The target is a DUF3077 family protein from Pseudomonas.

Target sequence: MRKGIPDPPCCATYTFGTCNNHHAPLFTVRPGVFAEDALVHAIQLVQQVYQATTLSREEVQGDARRMLGGAQLSLEMIEALLNKVLDGLVLLPTNPPAPDRPGRLEKPIRREDFS

Starting minibinder sequence: SEARRRSIASAREVIEELSRAEDDPDRVLEIADDLERRAEAAGLGGLKPVPFALQFLRRGVSRIRRGRPASALREAVAAAQQRLEFLILALEQQ

A model of the two together, with the target as the first chain:
């Protein structure tokens, strides 16, 4: 039950959690989340789904098994893409945000942040 | 089978070692290297929970060495432990 929890800050364009449109979205991604943190979490979620489908695939036969195999191929592709983006992001000079500097708040880009 | 039971016991040992190492990045890397060697020797290196766990441990260490908060390593250890719990479950089901 949502008791007095304020709406997320403005620019929360990524809302979710409607349970197939049975209610207004319950969740959003907070503004200011570091890209590295989001990617690490997304990779974790993709891996969790992959593992769950591995167990489920062992319990099904025929077309359902093939469909789960196809879903697993897609998950492997998604994980690879996310890892590639994350690895490239870690190597870039800090732009918004600055994920490898503890305690830093997101701020306007300055020329010295590009070195 | 005896090999399966040894693999389950080994995975549980790694989970326990990680719990004691979650604030020690050098020790986490040693545990990851040991996990990789033991999994390869047991023929388990190709099972996804193993590379998934190794990825999180090594990335977690890399992240805190780049200045992320210590919680990033603890979260990475927890994620790796969950991968190993999945490995144990899979081994128990054959």
């Amino acid at each position: 039950m949502r008791k007095g929890i304020p709406d997320p800050p403005c620019c929360a364009t990524y809302t979710f959690g409607t349970c197939n449109n049975h209610h207004a979205p319950l969740f959003t991604v907070r503004p200011g989340v570091f890209a590295e943190d989001a990617l690490v979490h997304a990779i974790q979620l993709v891996q969790q789904v992959y593992q769950a489908t591995t167990l489920s695939r062992e319990e099904v036969q025929g077309d359902a098994r093939r469909m789960l195999g196809g879903a697993q191929l897609s998950l492997e592709m998604i994980e690879a893409l996310l890892n590639k983006v994350l690895d490239g992001l870690v190597l870039l000079p800090t732009n918004p945000p600055a994920p490898d500097r503890p305690g830093r708040l997101e701020k306007p880009i300055r020329r010295e942040d590009f070195s | 089978s005896e090999a399966r039971r040894r693999s389950i016991a080994s995975a549980r040992e790694v989970i326990e070692e990680l719990s004691r190492a979650e604030d020690d990045p050098d020790r986490v890397l040693e545990i990851a290297d040991d996990l990789e060697r033991r999994a390869e020797a047991a023929g388990l290196g190709g099972l996804k929970p193993v590379p998934f766990a190794l990825q999180f441990l090594r990335r977690g260490v890399s992240r805190i060495r780049r200045g992320r908060p210590a919680s990033a390593l603890r979260e990475a250890v927890a994620a790796a432990q969950q991968r190993l719990e999945f490995l144990i479950l899979a081994l128990e089901q054959q």

All structures and outcomes here come from computation, not from experiment.

Problem: Binder F86, in helix 4, rests against target Q51 and L55. Would the F86->D variant be a stronger or a weaker candidate for binding?

Solution: Stronger, by prediction, so it becomes the current lead. D86 keeps only the Q51 contact, and the binder shifts position. The contacts alone do not explain the gain.

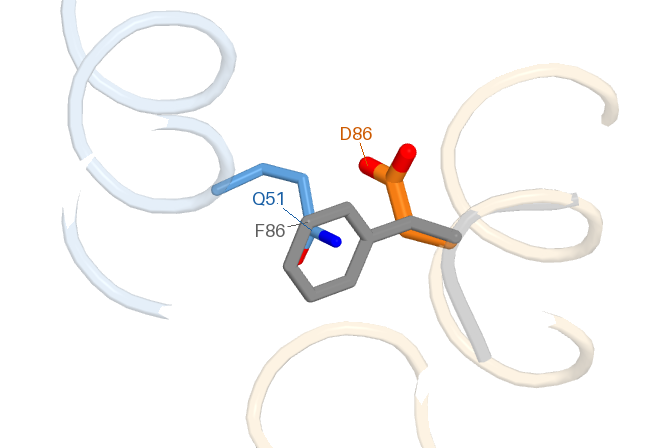
F86->D beside target Q51, with the old binder laid onto the new pose, the old side chain gray, the new one orange and target residues blue. In every panel, a dashed line is a polar contact in that particular model; only those that persist from model to model count as bonds in the text.

Problem: Binder R59, in helix 3, hydrogen-bonds to target N83, touches L86 and forms a salt bridge with D87. Binder R65 has no steady partner. Assess whether R59->Y/R65->W is likely to gain or lose affinity.

Solution: It is predicted to lose a great deal, and the lead stands. The variant cannot be placed reliably on the target. Losing arginine's polar contacts at 59 is a plausible cause, though neither change is tested alone.

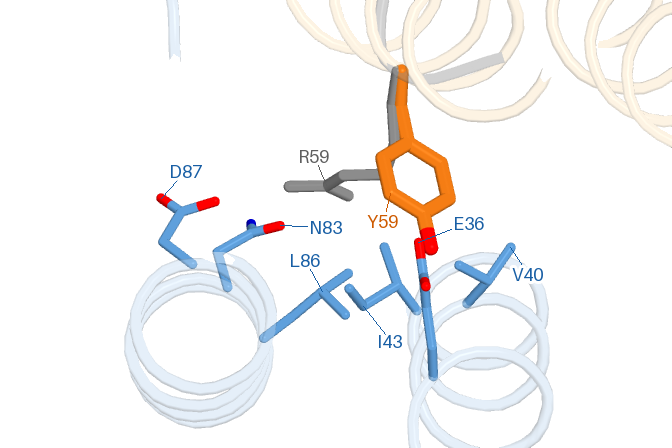
R59->Y, overlaid on the earlier pose near target N83, L86 and D87.

Problem: Binder F52, in helix 3, touches target Q47 and Y50. In helix 4, binder R83 touches target Q47, and binder D86 target Q51. Does F52->Y/R83->D/D86->F enhance binding?

Solution: Yes, predicted binding improves, and this becomes the current lead. In a shifted pose, Y52 lies against target Q47, Q51 and E79, hydrogen-bonding to E79. D83 hydrogen-bonds to target Q51, while the restored F86 covers Q48, Q51 and L55. New polar bonds and broader packing probably help, but no single change can take the credit.

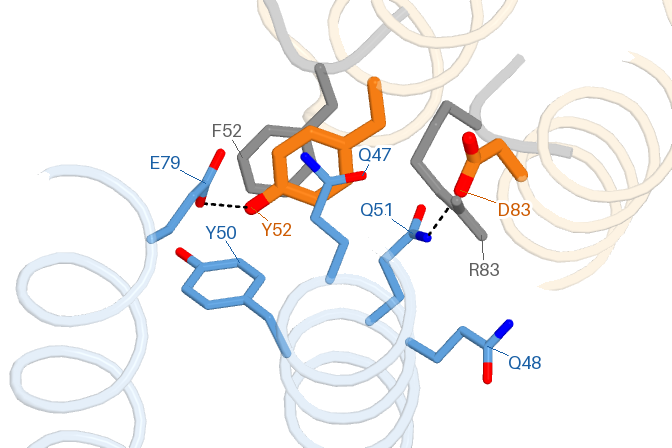
F52->Y/R83->D among target Q47, Q51 and E79.

Problem: Binder F56, in helix 3, now touches target Q44, and binder Q82, in helix 4, hydrogen-bonds to target Q48. Does F56->A/Q82->I cost us anything in binding?

Solution: No, it gains predicted binding, and both changes join the current lead. A56 only grazes Q44, and I82 meets Q48 without a hydrogen bond. Binder R59 also loses its salt bridge to target D87. Since contacts are lost, the benefit may come from relieving crowding at 56.

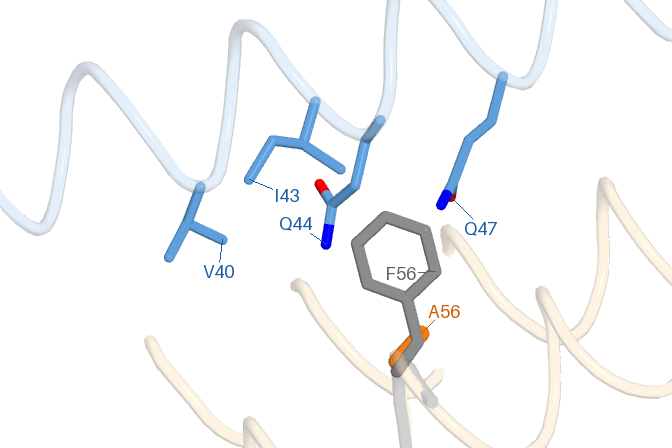
F56->A facing target V40, I43, Q44 and Q47.

Problem: Binder R59 contacts target N83 and L86, binder D83 bonds to target Q51, and binder Q93, late in helix 4, meets target L55, E58 and E59. Would R59->Y/D83->Y/Q93->R be a stronger or a weaker candidate?

Solution: Much weaker, the prediction suggests. The binder moves, with Y59 hydrogen-bonding to target E36, Y83 to target Q47, and R93 forming a salt bridge with target E59. The two bulky rings may force a poorer fit that gives up their predecessors' bonds to N83 and Q51.

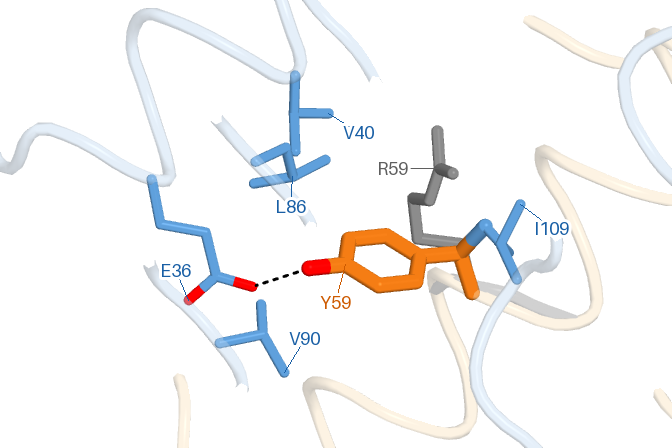
R59->Y near target E36, V40 and L86, with the old binder laid onto the new pose.

Problem: Binder I82 leans on target Q48. Assess whether I82->E is likely to gain or lose affinity.

Solution: Likely neither; predicted affinity holds, and the lead keeps I82. E82 hydrogen-bonds to Q48, whose amide apparently lets a polar bond substitute for packing.

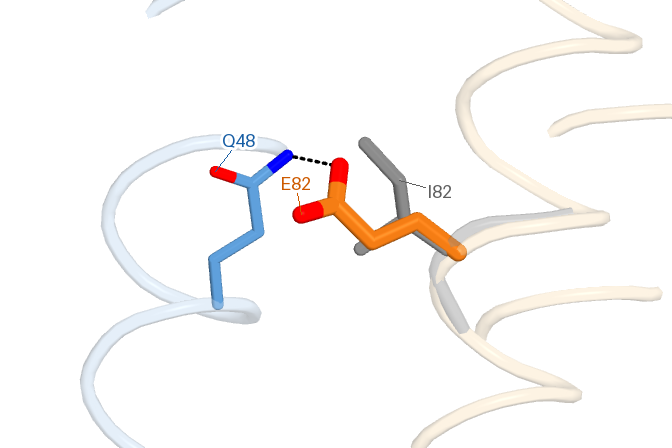
I82->E beside target Q48.

Problem: Binder F86 spans target Q48, Q51, A52 and L55, and binder L89, a turn further along, also touches L55. Does F86->N/L89->F enhance binding?

Solution: No, it reduces predicted binding. N86 hardly reaches Q51, F89 still meets L55, and binder I82 and Q93 lose contacts. Removing the ring at 86 may loosen helix 4 in this pose. However, aspartate there helps the starting design, and the larger F89 could share the blame.

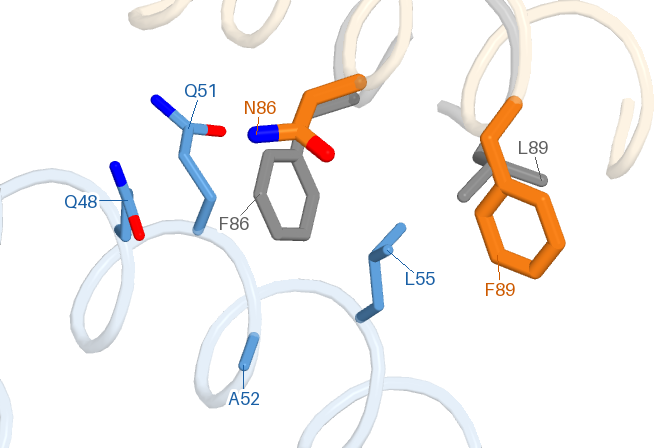
F86->N/L89->F against target Q48, Q51, A52 and L55.

Problem: Binder R63, in helix 3, forms salt bridges with target E36 and D37 and lies against V40. Does R63->H cost us anything in binding?

Solution: Yes, binding is predicted to fall. H63 hydrogen-bonds to E36 but misses D37 and V40. Histidine is shorter and mostly uncharged, so it probably cannot serve both acids as arginine does.

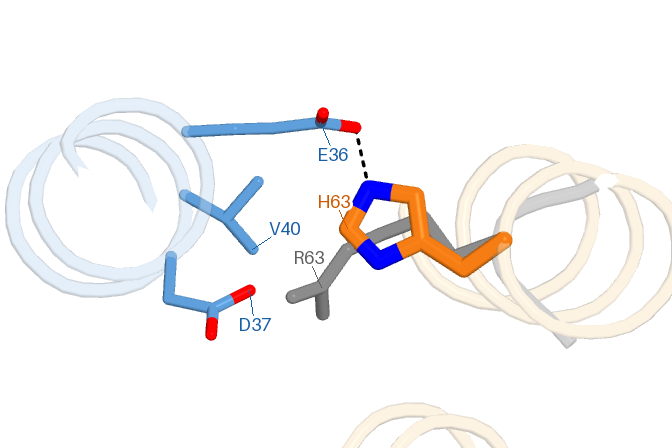
R63->H near target E36, D37 and V40.

Problem: Binder Y52 bonds to target E79, binder R63 pairs with target E36 and D37, and binder R66 meets target E36 and V90. Would Y52->Q/R63->Y/R66->S, all in helix 3, be a stronger or a weaker candidate?

Solution: Far weaker, as modelled. No dependable pose emerges, so the new contacts are unknown. This step removes a well-packed ring and two positive charges facing an acidic patch, and any of these losses could contribute.

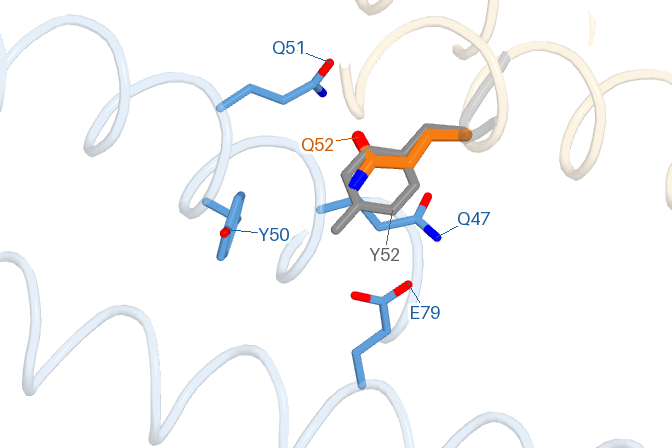
Y52->Q, overlaid on the earlier pose near target Q47, Q51 and E79.

Problem: Binder A56 just brushes target Q44. Assess whether A56->L is likely to gain or lose affinity.

Solution: It is expected to lose affinity. L56 presses against Q44, while binder F86 loses touch with target Q48. A larger side chain here may hold the helices slightly apart, so an added contact need not mean a better fit.

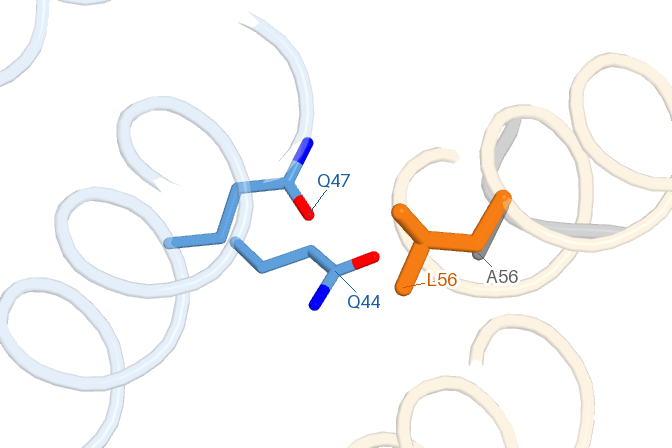
A56->L near target Q44 and Q47, with the old binder laid onto the new pose.

Problem: Binder Y52 sits among target Q47, Q51 and E79, and binder D83 hydrogen-bonds to Q51. Does Y52->W/D83->S enhance binding?

Solution: No, predicted binding is about the same, and the lead stands. W52 keeps those contacts, including the bond to E79, and adds target Y50. S83 still bonds to Q51. Each replacement seems able to do its predecessor's job.

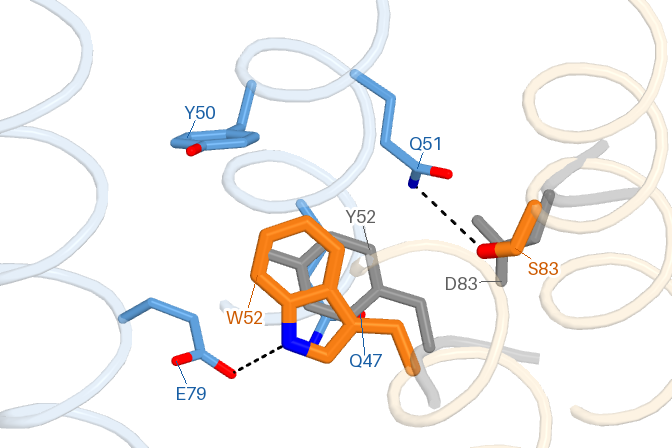
Y52->W/D83->S among target Q47, Y50, Q51 and E79.

Problem: Binder Y52 touches target Q47, Q51 and E79. In helix 4, binder A79 touches target Q44, and binder A90 grazes target L55. Does Y52->K/A79->R/A90->T cost us anything?

Solution: Yes, much predicted binding is lost. In a shifted pose, K52 forms a salt bridge with E79 but leaves Q51, R79 bonds to Q51, and T90 has no steady partner. A charge pair may be a poor substitute for the ring, or the long R79 may disturb the fit.

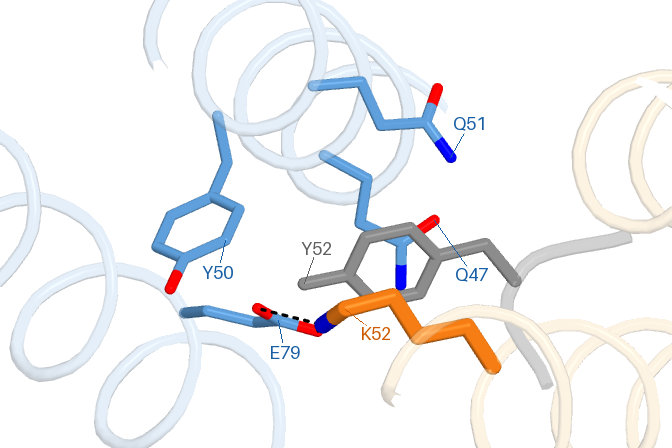
Y52->K near target Q47, Q51 and E79.

Problem: Binder A56 makes only glancing contact with target Q44. Would A56->S be a stronger or a weaker candidate?

Solution: Neither; it is predicted to be equivalent, and alanine stays. S56 skims target Q44 and Q47. Taken with the leucine result, this suggests that small size matters more here than polarity.

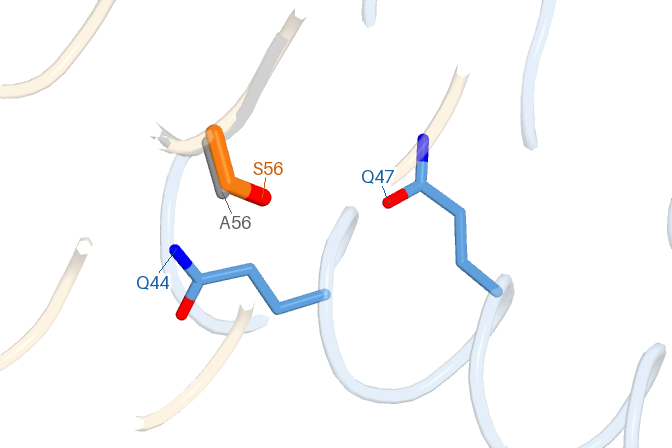
A56->S beside target Q44 and Q47.

Problem: Binder L89 makes a hydrophobic contact with target L55. Assess whether L89->V is likely to gain or lose affinity.

Solution: Likely neither; computed affinity holds, and leucine stays. V89 still reaches L55, although binder Q93 lets go of that residue. A smaller nonpolar side chain appears sufficient.

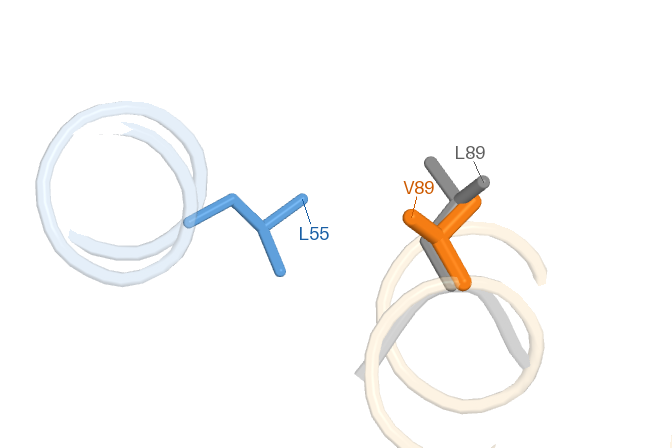
L89->V against target L55.

Problem: Binder P49, in helix 3, touches target Q51, as does binder Y52, which also meets target Q47 and E79. Does P49->E/Y52->S enhance binding?

Solution: No, it sharply reduces predicted binding. The pose shifts, and E49 still touches Q51, but S52 retains only Q47. Serine is probably too short to fill the ring's place, though replacing proline may also matter.

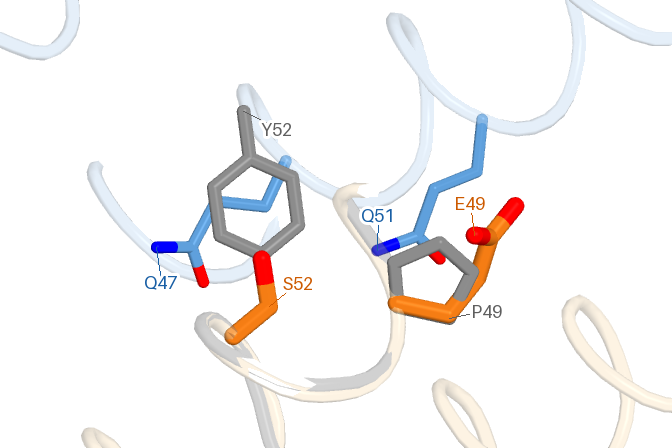
P49->E/Y52->S near target Q47 and Q51, with the old binder laid onto the new pose.

Problem: Binder Y52 hydrogen-bonds to target E79, and binder D83 to target Q51. Does Y52->F/D83->S cost us anything?

Solution: No cost is predicted, nor any gain, so the lead stands. F52 lies against target Q47, Y50, Q51 and E79 without the hydrogen bond, and S83 bonds to Q51. The ring at 52 therefore seems more important than its hydroxyl.

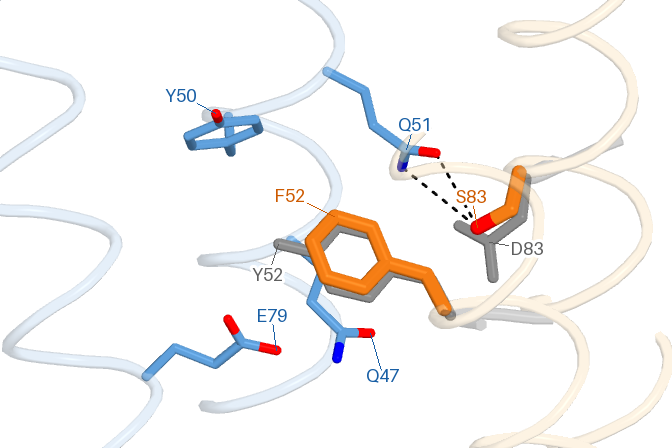
Y52->F/D83->S among target Q47, Y50, Q51 and E79.

Problem: Binder R59 meets target N83 and L86, binder loop residue R68 touches target F34 and pairs with D37, and binder D83 bonds to target Q51. Would R59->V/R68->E/D83->F be a stronger or a weaker candidate?

Solution: Far weaker by prediction, with no trustworthy pose. E68 might repel D37, and neither the valine nor the phenylalanine side chain can supply the former hydrogen bonds. These possible effects cannot be separated.

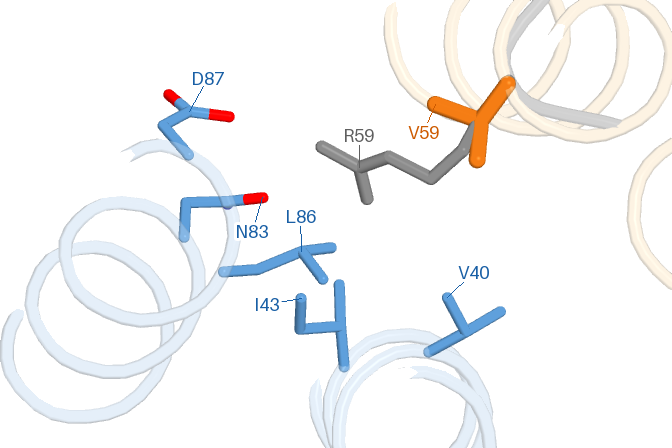
R59->V, overlaid on the earlier pose near target N83, L86 and D87.

The best design is the lead from the fourth step. It carries F52->Y/F56->A/Q82->I/R83->D and is predicted to bind far better than the start.

Final sequence: SEARRRSIASAREVIEELSRAEDDPDRVLEIADDLERRAEAAGLGGLKPVPYALQALRRGVSRIRRGRPASALREAVAAAQIDLEFLILALEQQ

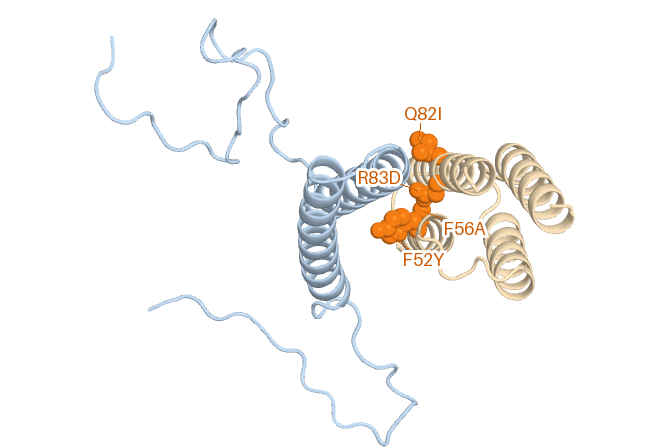
The final complex, with the target pale blue, the binder pale orange and side chains that differ from the start as orange spheres.

On binder helix 3, the predictions favor an aromatic ring at 52 against target Q47, Q51 and E79, and a small residue at 56 opposite target Q44. They also favor arginine at 63 for the target's acidic E36 and D37. Binder R66 and R68 serve the same patch, and binder R59 reaches target N83 and L86. These three look worth keeping, although none is changed alone.

On helix 4, the favored designs have aspartate or serine at 83 to bond with target Q51, isoleucine or glutamate at 82 beside target Q48, and leucine or valine at 89 on target L55. Phenylalanine at 86 suits the final pose, though that preference seems to depend on its neighbors. The predictions disfavor bulk at 56, histidine at 63, and combinations that remove the ring at 52 or the interface arginines.